Target: a thioredoxin family protein from an unclassified Acinetobacter.

Target sequence: MKNMIDYTEDNAHDFEWFDGFAIIRFYADWCQPCVQHTHTFTCFVTQMSQDYPELKFGQVNIDHSPIVTLRHKVFGLPAILVFYQGQIIHRIAGLKSAHELRVIVYKILTNYLSQ

Starting minibinder: MSKLRVTTPDGEEIEVSLKELFEIIKEGFEEGYNVVLIKLPKDATAEIEYDDDDEEFEIEFEPDGPIVQKENIKFKVMIRPIGDDTYLLAIRLN

All structures and binding effects here were computed, and only experiments could confirm them.

Candidate 1 carried R80V/A90Y, replacing two binder strand residues that lay against target W30. It underperformed the starting design by a wide margin in silico. No reliable complex emerged. A shorter side chain at 80 and a bulkier one at 90 may have spoiled the fit around the tryptophan.

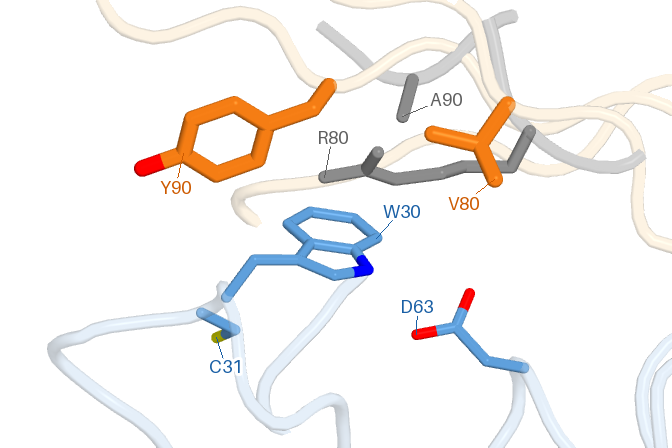
R80V/A90Y overlaid on the earlier pose, with old side chains gray, new ones orange, and target W30, C31 and D63 blue. Each close-up shows one of several predicted models, with close polar atoms joined by dashes; the discussion ignores those that don't recur across predictions.

Candidate 2 was Y33K/M78Q. Binder loop residue Y33 had covered target G76, L77, P78, A79 and A93, while binder M78 touched target W30. The pair was predicted to be strongly deleterious. The binder's placement became uncertain, perhaps because both replacements brought more polar groups to largely nonpolar surfaces.

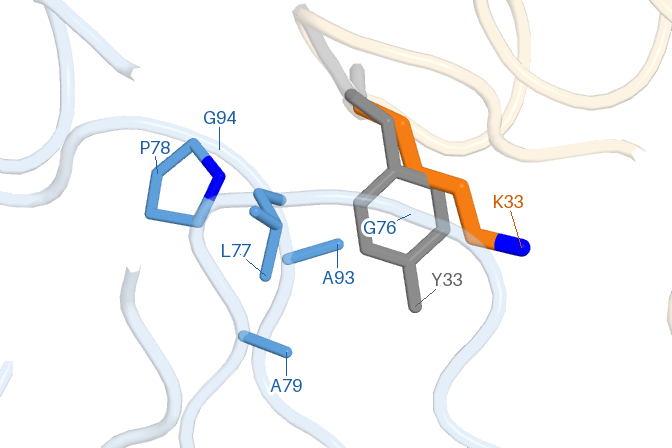
Y33K beside target G76 to A79, A93 and G94.

Candidate 3, D10N/Y33P, changed the same tyrosine along with binder D10, which had formed a salt bridge to target K73. It was predicted to impair binding severely. No dependable interface remained to inspect. Proline may have distorted the loop, though its effect could not be separated from the loss of charge.

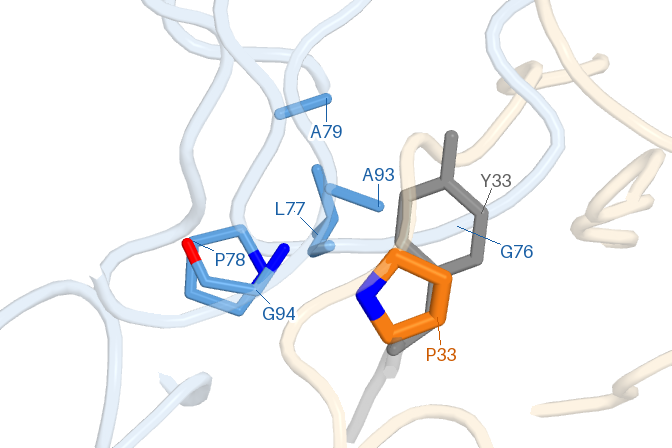
Y33P superimposed on the earlier pose, near target G76 to A79 and A93.

Candidate 4 made the single replacement N34M in binder strand 3. N34 had rested against target P33 and P78 and shared a backbone hydrogen bond with target L77. The candidate greatly underperformed in silico, with no convincing binding mode. Methionine offers the same backbone groups, so its longer side chain probably fitted poorly beside the prolines.

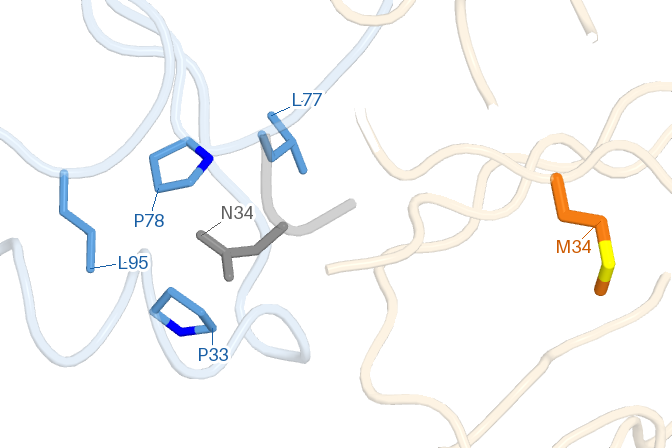
N34M overlaid on the earlier pose, with target P33, L77, P78 and L95.

Candidate 5, Y33F/L37E, removed the loop tyrosine's hydroxyl and replaced binder L37, which had contacted target F75 and L77 and hydrogen-bonded to F75 backbone to backbone. It was predicted to be highly deleterious. The complex was poorly defined. A carboxylate facing hydrophobic residues seemed the likelier cause, although neither replacement was isolated.

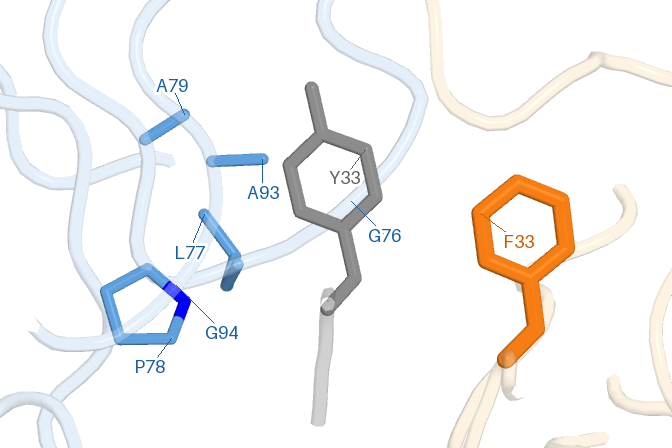
Y33F placed on the earlier pose, beside target G76 to A79 and A93.

Candidate 6 was G32S/R80W. Binder loop residue G32 had only grazed target A93 and G94, and binder R80 leaned on target W30. A large impairment of binding was predicted, and the binder could not be placed reliably. Lost glycine flexibility or crowding between the tryptophans could have been responsible.

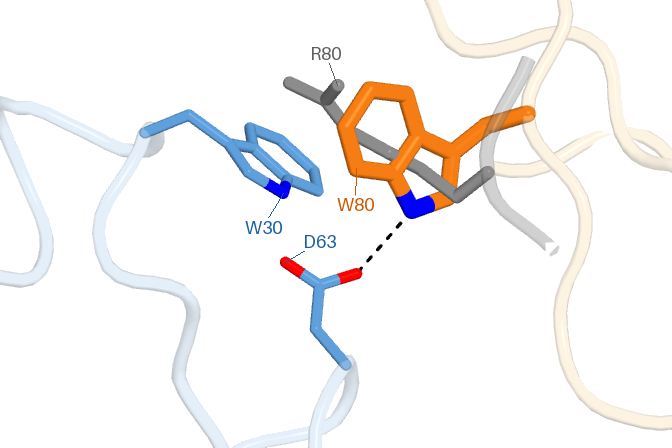
R80W with target W30 and D63.

Candidate 7 carried Y33E alone, where the tyrosine had spanned target G76 to A79 and A93. It underperformed badly in silico and gave no trustworthy complex. This patch offers no positive partner for glutamate, so the cost of stripping water from the charge may have gone unpaid.

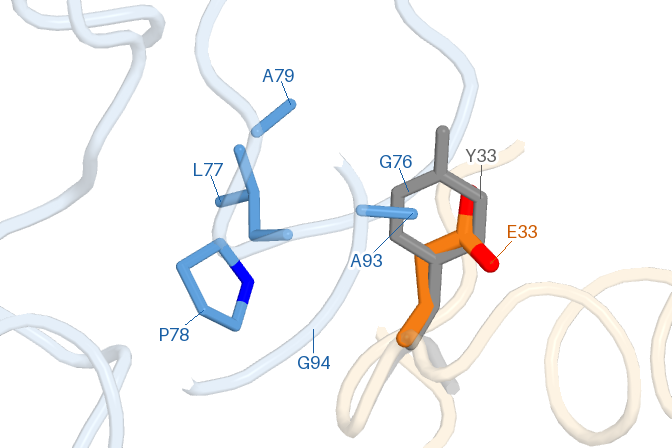
Y33E next to target G76 to A79, A93 and G94.

Candidate 8 introduced V35R in strand 3. Binder V35 had touched target W30 and made a backbone hydrogen bond with target L77. The replacement was predicted to be very deleterious, leaving the starting design as the current lead. The docking was uncertain; a long, charged side chain plausibly could not fit where compact valine had supported the backbone pairing.

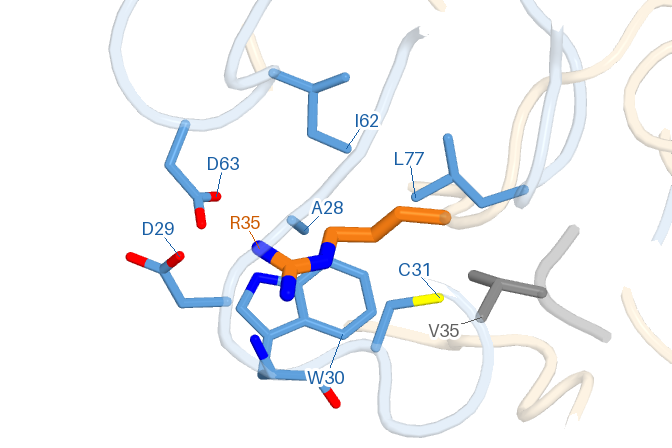
V35R overlaid on the earlier pose, among target W30, C31, I62, D63 and L77.

Candidate 9, Y33S/I79N, replaced the broadly contacting tyrosine and binder I79, a strand 7 residue with no persistent target contact. It outperformed the starting design in silico and became the current lead. S33 touched only target G76, and N79 made no lasting contact. Elsewhere, binder R80 gained a salt bridge to target D63, while binder Y87 and L89 reached target F75 and W30, respectively. Binder I82 lost target P66, and binder A90 lost target W30. The binder seemed to have settled differently, which either replacement could have caused.

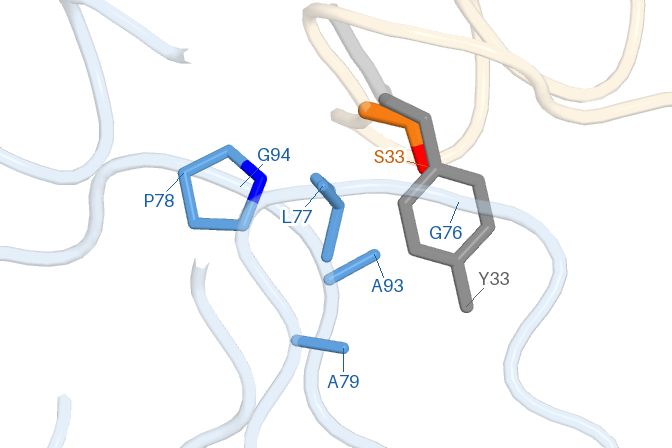
Y33S alongside target G76 to A79, A93 and G94.

Candidate 10 added G83V/Y87F to that lead. Binder G83, in a loop, had brushed target P66, and binder Y87 lay against target F75. The pair was predicted to impair binding greatly. No reliable arrangement was found. Valine may have strained a turn suited to glycine, or the tyrosine hydroxyl may have mattered.

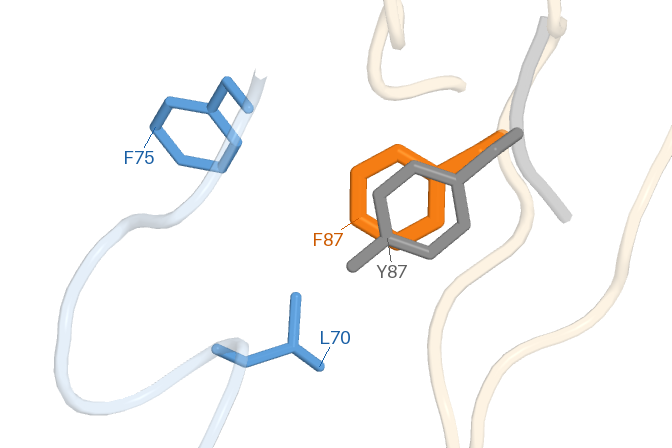
Y87F near target L70 and F75.

Candidate 11 was K39N, at a binder strand 3 position that had contacted target L70. It strongly underperformed the current lead in silico. With the interface undefined, the reason was tentative: asparagine is short and generally a poor strand former, and may have unsettled this part of the strand.

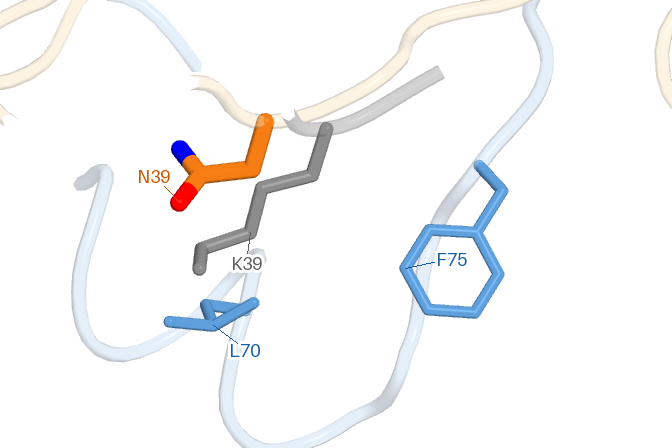
K39N with target L70 and F75.

Candidate 12, V35P/K39A, changed that lysine together with binder V35, the partner of target W30 and L77. It was predicted to be severely deleterious and produced no credible complex. Proline lacks a backbone NH and probably disrupted the pairing with target L77, though the shortened side chain at 39 could also have contributed.

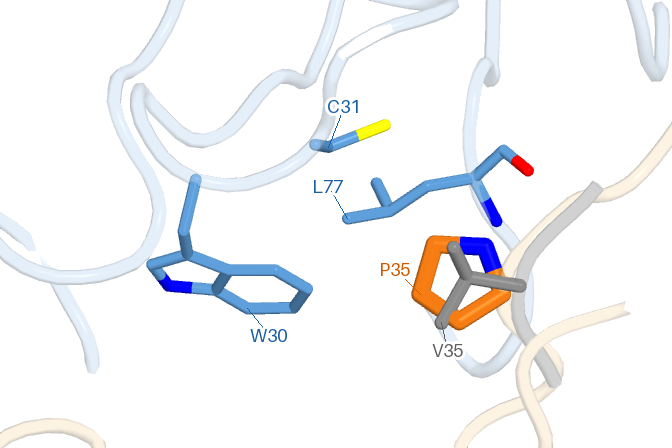
V35P superimposed on the earlier pose, with target W30, C31 and L77.

Candidate 13 carried N34S/V35Y. Both binder residues had hydrogen-bonded to the backbone of target L77, with N34 against target P33 and P78 and V35 against target W30. It underperformed heavily in silico. Its position on the target was unclear. Tyrosine's bulk may have pushed the backbones apart, and serine may have covered the prolines less well.

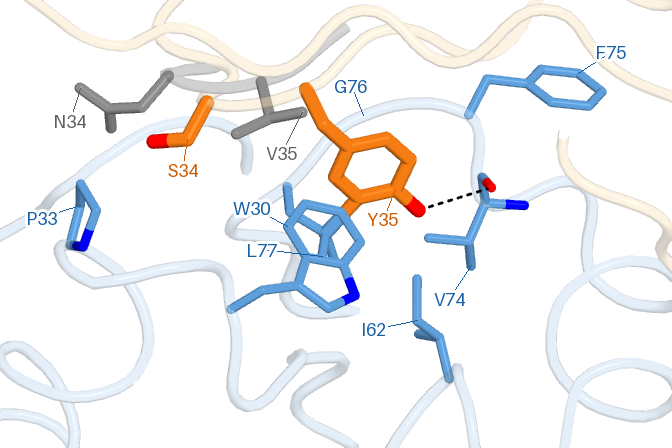
N34S/V35Y among target W30, P33, I62 and V74 to L77.

Candidate 14 was P9M/I82L. In the current lead, binder loop residue P9 touched target F75, and binder I82 on strand 7 touched target I62. The pair was predicted to impair binding sharply. M9 still met target F75, and L82 contacted target I62 and P66, while target L70 exchanged binder K39 for binder Y87 as its partner. These modest shifts did not explain so large a decline.

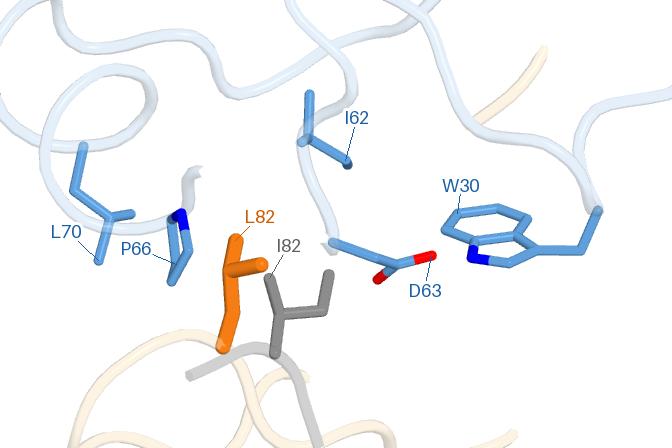
I82L with target W30, I62, D63, P66 and L70.

Candidate 15, S33I/G83D, altered two binder loops: S33 had touched target G76, and G83 had skimmed target P66. It was predicted to be strongly deleterious, and no well-defined complex resulted. Branched isoleucine might have crowded the target backbone, or aspartate might have disturbed the glycine's loop.

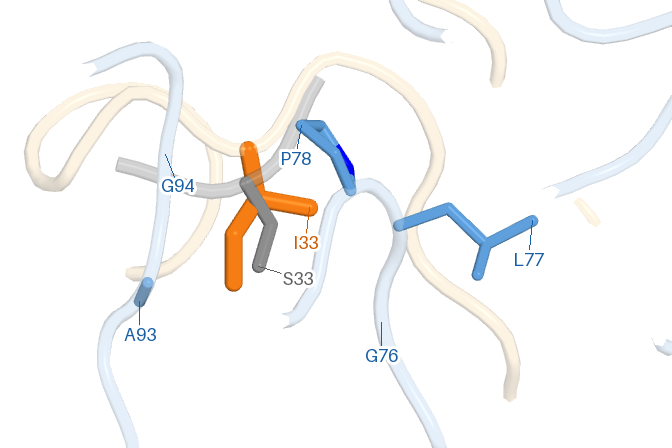
S33I beside target G76 to P78, A93 and G94.

Candidate 16 combined K39Q/D85N around target L70, which binder K39 had rested on and binder D85, on strand 8, had scarcely reached. It was predicted to improve binding, and both replacements joined the current lead. Q39 only grazed target L70 and F75, and N85 remained marginal, so packing did not account for the gain. Neutral amides may have suited this hydrophobic edge, with glutamine retaining more of the reach and strand preference that asparagine lacked at 39.

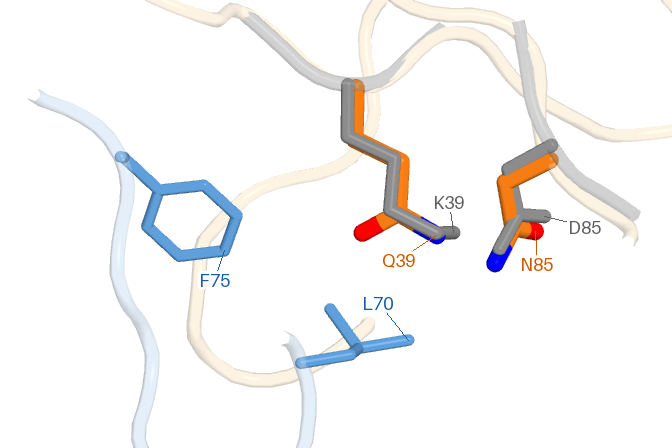
K39Q/D85N near target L70 and F75.

Candidate 17 was S33E/L37E. Binder S33 had contacted target G76, while binder L37 lay across target F75, G76 and L77 and hydrogen-bonded to the F75 backbone. It underperformed the current lead by far in silico. No dependable binding mode appeared. As with the earlier glutamates at these positions, charge against a nonpolar surface was the likely problem.

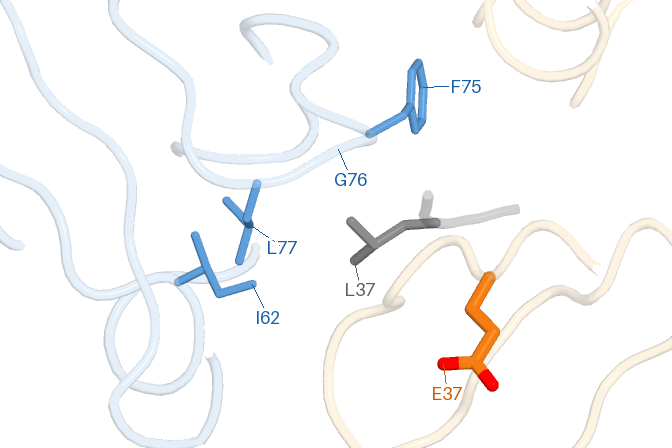
L37E with target I62, F75, G76 and L77.

Candidate 18 carried N34D, at the binder residue that met target P33, P78 and the L77 backbone. It was predicted to be neutral, and the current lead kept N34. D34 preserved both proline contacts and the backbone hydrogen bond. Given the methionine result, size and shape appeared to matter more here than charge.

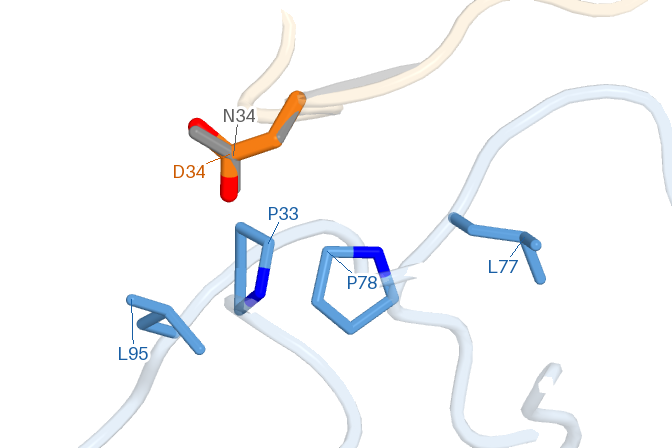
N34D beside target P33, L77, P78 and L95.

Candidate 19 introduced E56D, shortening a binder loop residue that had no consistent contact with the target. It was predicted to be beneficial and became the current lead. D56 also stayed off the interface, while binder P9 lost its contact with target F75 and binder D10 its salt bridge to target K73. The contacts did not explain the improvement; an indirect effect on the binder's shape was possible.

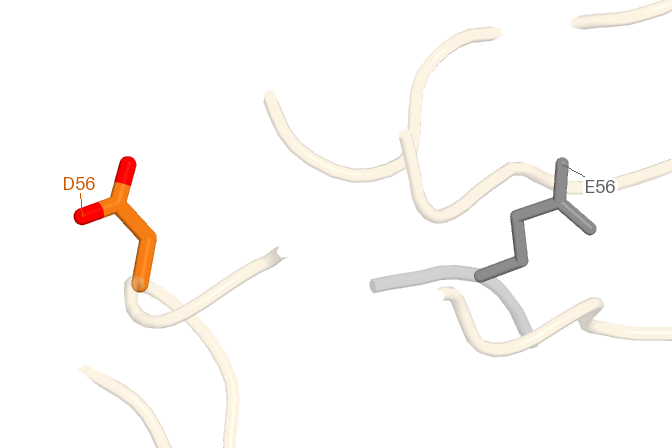
E56D with the old binder overlaid on the new pose and no target residue near enough to draw.

Candidate 19 was the best design overall. Carrying Y33S/K39Q/E56D/I79N/D85N, it far outperformed the starting design in silico and had a confidently predicted interface.

Final minibinder: MSKLRVTTPDGEEIEVSLKELFEIIKEGFEEGSNVVLIQLPKDATAEIEYDDDDEDFEIEFEPDGPIVQKENIKFKVMNRPIGDNTYLLAIRLN

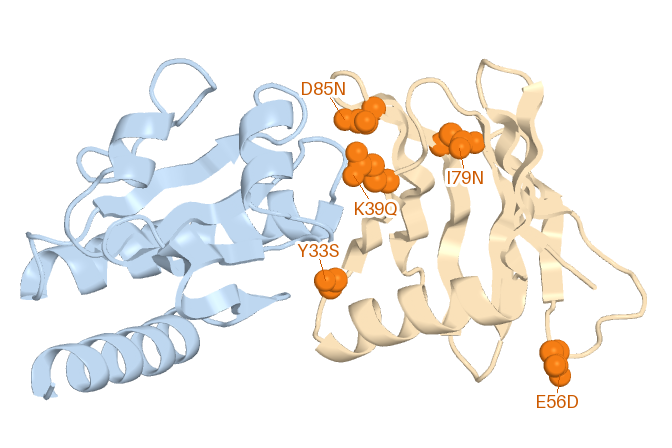
The final complex, with the target pale blue, the binder pale orange and side chains that differ from the start as orange spheres.

The predictions favored a binder whose strand 3 paired with the target backbone, through N34 and V35 to target L77 and through L37 to target F75. That strand did best with asparagine or similarly shaped aspartate at 34 against target P33 and P78, compact valine at 35 against target W30, and hydrophobic leucine at 37 over target F75 to L77. On other binder strands, R80 combined contact with target W30 and a salt bridge to target D63, while nonpolar L89 and I82 covered target W30 and I62, respectively. Small serine at binder position 33 and glutamine at 39 were also favored, although each arrived with a second replacement. The salt bridge to target K73 appeared dispensable.

The predictions argued against glutamate at binder position 33, methionine at 34, arginine at 35 and asparagine at 39. Paired replacements also suggested, less directly, avoiding a negative charge at 37, proline or a bulky ring at 35, and the loss of arginine at 80.